How does a protein grip a surface that is both oily and charged? Aromatic rings favor being covered, while charged groups pay a price for leaving water unless they find a partner. Our site, on a DUF1801 domain-containing protein from a Flavobacteriales bacterium, mixes both kinds across strands and loops.

The target: MLRTMPGTKPEGRPAVEAWITRVKPELQPIAYCIDALILEALPDVVCTVKWNVPFYGLRGQGWIVSVNAFNAHVKLLFFDGPKLTPTLPVGKGNNAIDYRSLEDVDEKQVKAWLKQAEKLPGWLKVEQGM

The starting binder, a nanobody: QVQLVETGGGSVQAGDSLTLSCAASERIENFDILGWYRQVPGKEREPVAALFKFGDFTNYADSVEGRFTISRDNAKNTMYLRMSSLKPEDTAVYYCAALSRDSEDLDFDYWGQGTQVTVSS

A model of the two together, with the target as the first chain:
Amino acid sequence: MLRTMPGTKPEGRPAVEAWITRVKPELQPIAYCIDALILEALPDVVCTVKWNVPFYGLRGQGWIVSVNAFNAHVKLLFFDGPKLTPTLPVGKGNNAIDYRSLEDVDEKQVKAWLKQAEKLPGWLKVEQGM
Amino acid sequence: QVQLVETGGGSVQAGDSLTLSCAASERIENFDILGWYRQVPGKEREPVAALFKFGDFTNYADSVEGRFTISRDNAKNTMYLRMSSLKPEDTAVYYCAALSRDSEDLDFDYWGQGTQVTVSS
């Protein structure tokens, strides 16, 4: 009998993966890339899809980012975005960045913003879990 | 205690438009997310539209995108769902919902009692 592998997928993975498959094909590479960067930068992240939007959060803390897909871009939104450096380029209070092609994704910058946001309260509370 | 009351439901023909209203007992700008859900008997509630305070943006279920518009009027303390190009598959009970900044999780705290929308072919 094989035991469950350590490091199995973070909570909420089926819902987020299903959501990505419903994103327009031309934007799917961006959605996959952003999802992977979040998982890499926040190894204990939990995920859910609410209101047709993926949310990523940390147990005992709050929701850190959300990802949304529009007609021609993918938006990465940080709930504490106004507190991050360098200033995010779009959104109310400079809390988001829009990606129109995979080439636009600066992996180091995304991870740097995520590591800053990891230290901030986030939005609401993520259930401590089981 | 926040109360939400839906109005504007009714019976219409396919292709018609209908606007639902949701009046709140406290200021709607105090909510972080406002939303509409719908439920067909025997099925789970499904999200229809949401309005996010953070990004000042809206999101829609794939089945209604391009046809439905969520909006709010802070002065009237009311949110709306404008539904156009209605189809028989839009027949459901529609609920408005709100998530406050006092919420302890990522689920709506407050729900209306629902309003029936029936679309005949």

Every structure and binding effect here is predicted, not measured. Numbering runs sequentially along each chain, without an antibody scheme. Each mutant is built on, and compared with, the best design so far, called the template. The first template has no reliably predicted pose.

What does S103D do in the binder's CDR3 loop? With no settled pose, Ser103 has no contacts to assign. The mutant scores below the template. Its placement is just as uncertain, so contacts cannot explain the drop.

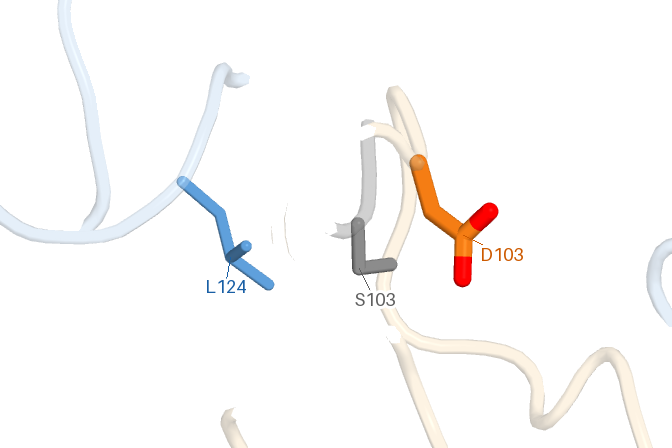
S103D near the target's Leu124, with the old side chain gray, the new one orange and target residues blue. Here and below, any dashes link polar atoms that lie close in one sampled model; a bond that most other predictions lack is treated as absent in the text.

What about reversing a nearby charge with D105K? The binder's Asp105 likewise has no known partner. Predicted affinity rises sharply, and this mutant becomes the template. A pose now emerges, with Lys105 grazing the target's Leu124 and Glu127. Trading a negative charge for a positive one near that glutamate probably relieves repulsion, although no salt bridge appears.

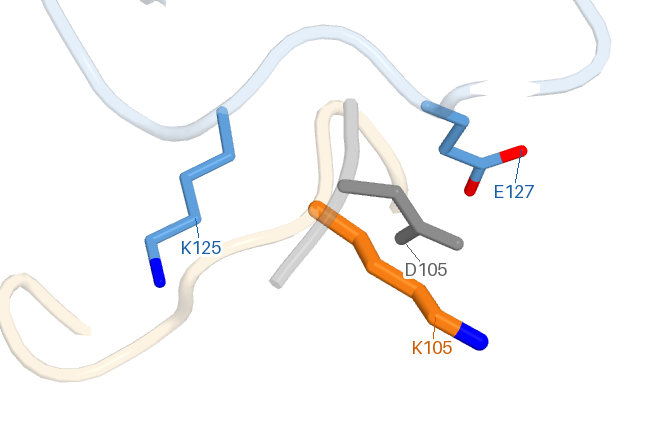
D105K beside the target's Lys125 and Glu127.

How does K105L/L106Q fare? Next to the lightly engaged Lys105, the binder's Leu106 nestles against the target's Lys50, Trp51, Phe55, Trp63, Trp123 and Leu124. Computed binding goes down steeply, and the pose becomes unreliable. A polar amide likely suits that aromatic cluster poorly, but the positive charge at 105 disappears too, so either swap could be responsible.

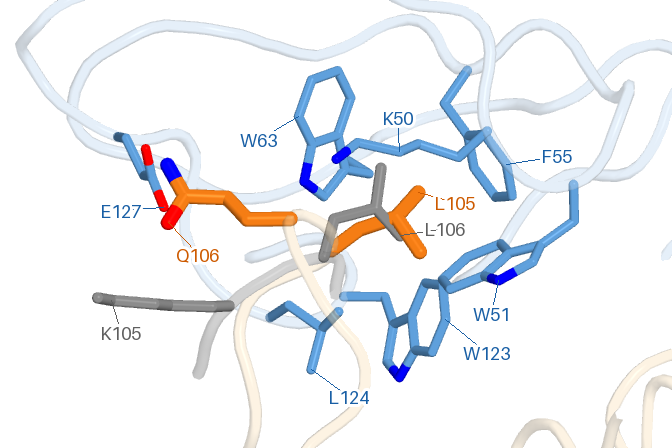
K105L/L106Q laid onto the template's pose, with target residues including Trp51, Trp63, Trp123 and Glu127.

What happens with K105T alone? It replaces the lysine that brushes the target's Leu124 and Glu127. The mutant scores below the template. Thr105 rests against Glu127, and the binder gains contacts from Asn59 to the target's Val53 and from Asp107 to its Lys50, the latter a salt bridge. However, the binder's Leu106 loses touch with Leu124. The added contacts apparently cannot make up for that and the missing charge.

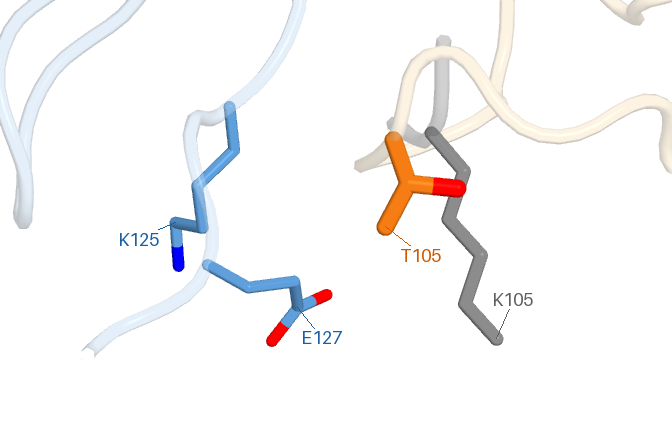
K105T with the target's Lys125 and Glu127.

Over in CDR2, what is the effect of F52R? The binder's Phe52 lies against the target's Trp51, Val53 and Phe55. Predicted affinity falls a long way, and no dependable pose remains. Arginine can stack on aromatic rings, but here it probably brings a poorly compensated charge into a greasy patch.

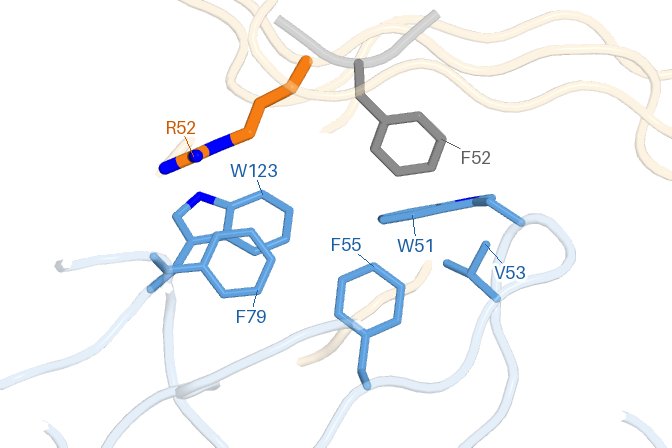
F52R among the target's Trp51, Val53, Phe55, Phe79 and Trp123.

Where does F54M/E104W lead? The binder's Phe54 presses on the target's Phe79 and Trp123, and its backbone hydrogen-bonds to Asn95. The binder's Glu104 lies along the target's Lys125, making a salt bridge and a backbone-to-backbone hydrogen bond. This mutant scores far below the template and cannot be placed with confidence. Losing a flat ring, losing a charge pair or adding a bulky indole could each contribute.

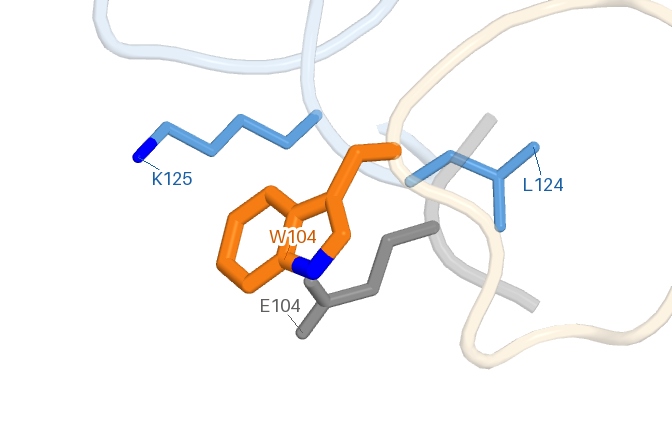
The E104W swap of F54M/E104W, with the target's Leu124 and Lys125.

How much difference does L106V/F108Y make? The binder's Leu106 sits in the target's aromatic cluster, while its Phe108 leans on the target's Trp51. Computed binding goes down heavily, leaving no trustworthy pose. Valine may be too short to fill leucine's space, or tyrosine's hydroxyl may be unwelcome beside the tryptophan.

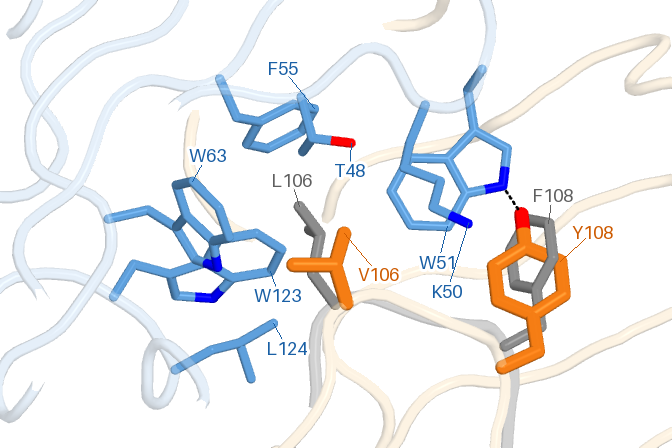
L106V/F108Y with target residues including Lys50, Trp51, Phe55 and Trp63.

What comes of D32K/L99I? Both binder residues touch the target's Trp123, and Asp32, in CDR1, also hydrogen-bonds to it. Predicted affinity falls sharply. Lys32 lies against the target's Trp123 and Leu124 without that hydrogen bond, and Ile99 makes no lasting contact. The binder's Phe54 also loses its bond to the target's Asn95. The Asp107 salt bridge to the target's Lys50 appears, but seemingly cannot offset the weaker hold around Trp123.

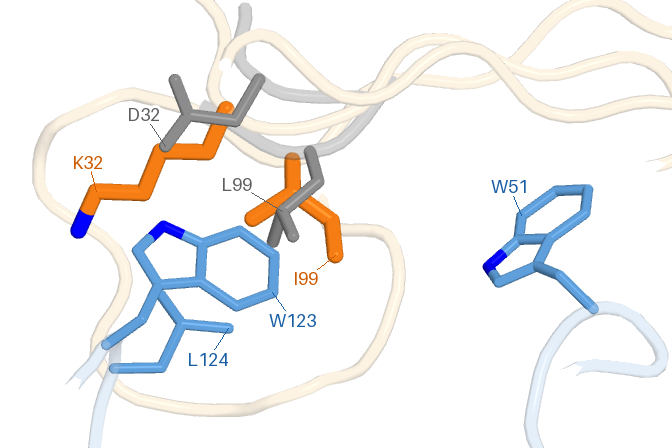
D32K/L99I around the target's Trp51, Trp123 and Leu124.

What does an acid do in F57E? The binder's Phe57 rests on the target's Phe70 and Lys75. The mutant scores below the template. Glu57 touches the same residues but forms no salt bridge with the lysine, and the binder's Phe54 loses its hydrogen bond to the target's Asn95. A ring is probably a better neighbor for Phe70 than a carboxylate.

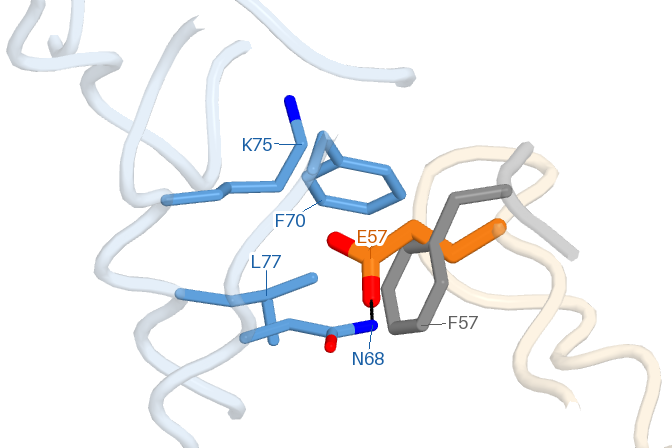
F57E beside the target's Asn68, Phe70, Lys75 and Leu77.

Suppose an acid and a ring trade places, as in D32Y/F54D? Both original residues touch the target's Trp123, with Asp32 hydrogen-bonding to it and Phe54 also engaging Phe79 and Asn95. Computed binding goes down. Tyr32 keeps the contact but not the hydrogen bond, Asp54 merely skims the target's Lys92, and the binder's Phe57 leaves the target's Lys75. The lost aromatic packing at 54 is a plausible cause, though the swaps cannot be separated.

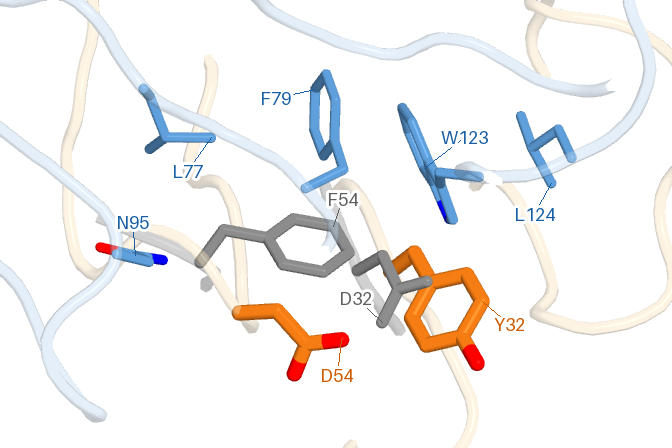
D32Y/F54D with the target's Leu77, Phe79, Asn95, Trp123 and Leu124.

How does L106M/D109N compare? The binder's Leu106 occupies the aromatic cluster, whereas its Asp109 has no stable partner. Predicted affinity rises, and the template now carries D105K/L106M/D109N. Met106 keeps leucine's neighbors and adds a backbone hydrogen bond to the target's Lys50, which also pairs with the binder's Asp107. The binder's Leu99 reaches the target's Leu124, while its Tyr37, Phe52 and Phe57 each give up some packing. Flexible methionine may let the loop settle better. Asn109 stays unengaged, but removing a charge could still help, so the credit belongs to the pair.

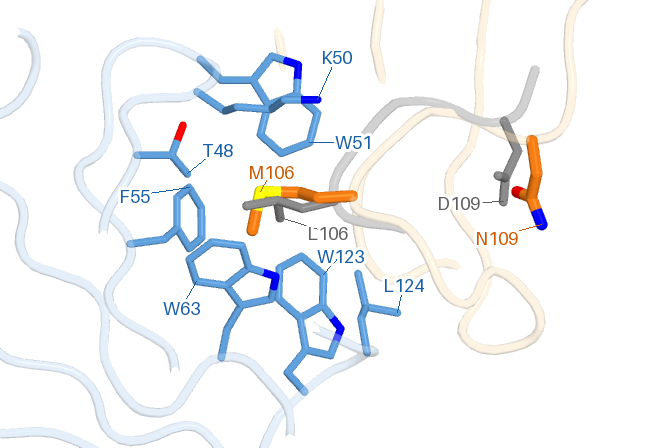
L106M/D109N with target residues including Lys50, Trp51, Phe55, Trp63 and Trp123.

What changes with E104L? In this template, the binder's Glu104 lies against the target's Lys125 and bonds to it backbone to backbone. Computed binding holds about level, and the template stays. Leu104 only brushes the lysine, suggesting that this interaction contributes less than its tidy appearance implies.

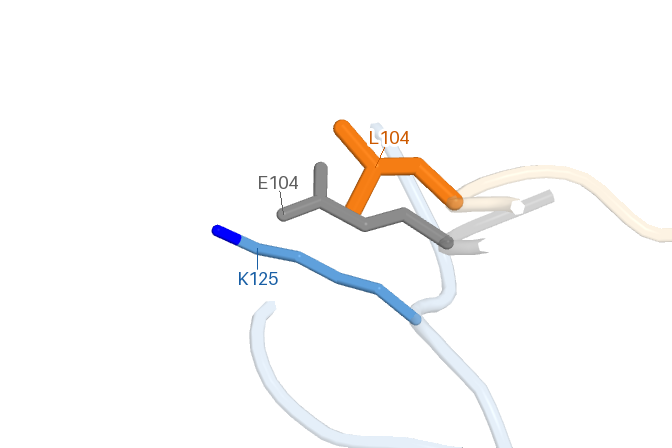
E104L next to the target's Lys125.

What about a larger ring, F54W? The binder's Phe54 currently touches the target's Leu77, Phe79 and Trp123. The mutant scores about the same and is not adopted. Trp54 keeps those neighbors and adds the target's Phe55 and a backbone hydrogen bond to Asn95, while the binder's Met106 loses the target's Leu124. There seems to be room for either ring, with no net reward for size.

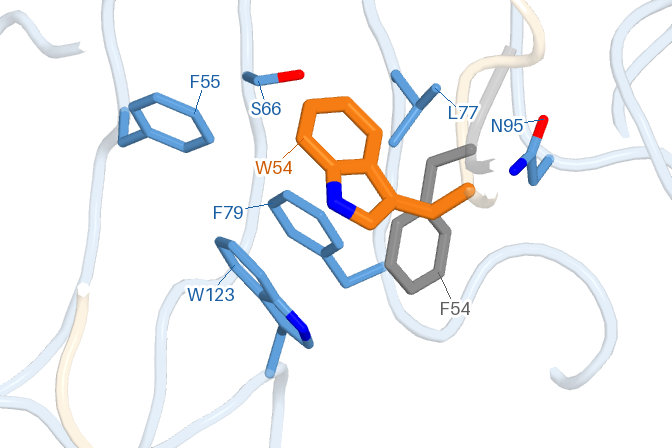
F54W among target residues including Phe55, Leu77, Phe79, Asn95 and Trp123.

Next door, what does K53L do? The binder's Lys53 makes no persistent contact with the target. Predicted affinity rises, and the swap joins the template. Leu53 only grazes the target's Lys92. Elsewhere, the binder's Glu104 regains its salt bridge to the target's Lys125, and Met106 loses contact with the target's Leu124. These small shifts hardly explain the gain, but removing a positive charge near Lys92 may ease repulsion.

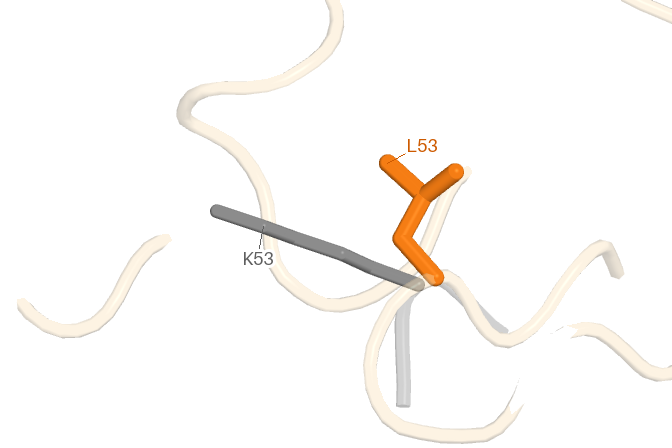
K53L, with no target residue close enough to be drawn.

What follows from I33S/D107N? The binder's Ile33 touches the target's Trp51 and Trp123, and its Asp107 forms the salt bridge with the target's Lys50. Computed binding goes down a great deal, and the pose is no longer credible. The mutant sheds both a nonpolar contact and a charge pair, and either loss might be decisive.

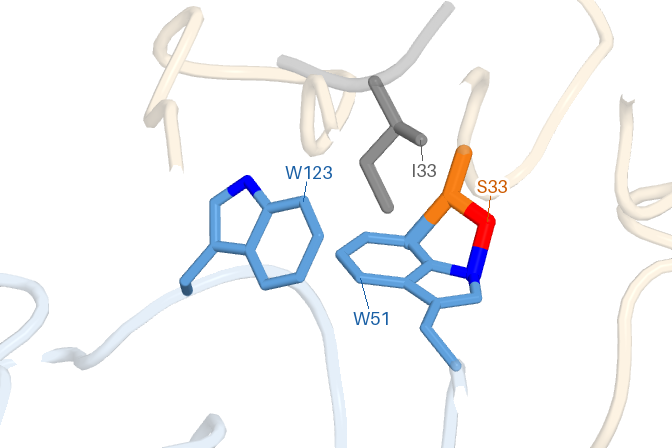
The I33S swap of I33S/D107N, with the target's Trp51 and Trp123.

How does K105D behave in this setting? The binder's Lys105 now lies against the target's Glu127. The mutant scores below the template. Asp105 puts a negative charge close to that glutamate, and the binder's Glu104 loses its packing and salt bridge with the target's Lys125. Repulsion is the likely reason, consistent with lysine outscoring both aspartate and threonine here.

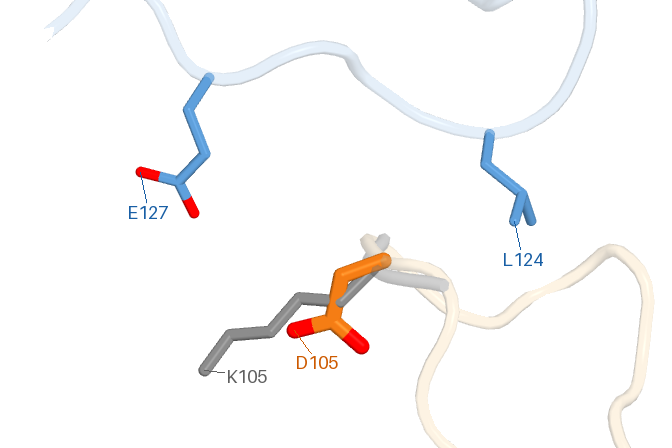
K105D near the target's Leu124 and Glu127.

The best design overall is K53L/D105K/L106M/D109N, which scores far above the start and has a confidently predicted interface.

Its sequence: QVQLVETGGGSVQAGDSLTLSCAASERIENFDILGWYRQVPGKEREPVAALFLFGDFTNYADSVEGRFTISRDNAKNTMYLRMSSLKPEDTAVYYCAALSRDSEKMDFNYWGQGTQVTVSS

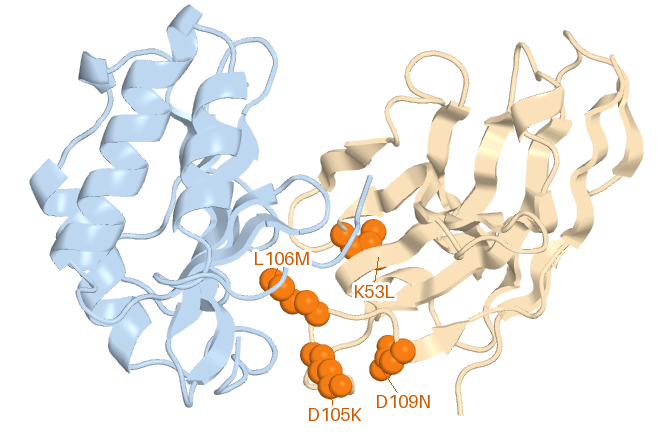
The whole final complex, with the target pale blue, the binder pale orange and the side chains that differ from the start as orange spheres.

So what does this target want? The predictions favor nonpolar cover for its aromatic residues, especially Trp51 and Trp123, supplied by the binder's Ile33, Phe52, Phe54, Leu99, Met106 and Phe108. Position 106 appears to suit methionine or leucine, and 54 takes phenylalanine or tryptophan. Phenylalanine beats a charged replacement at 52, and also at 57, facing the target's Phe70.

Around that core, the predictions favor lysine at binder position 105, near the target's Glu127, and leucine over lysine at 53. The binder's Asp32 and Asp107, partners of the target's Trp123 and Lys50, look worth keeping, although they were changed only in double mutants. Position 104 accepts leucine as readily as glutamate. The things to avoid are acids at 103 and 105, charges in place of the CDR2 rings and, less certainly, short or polar side chains at 33 and 106.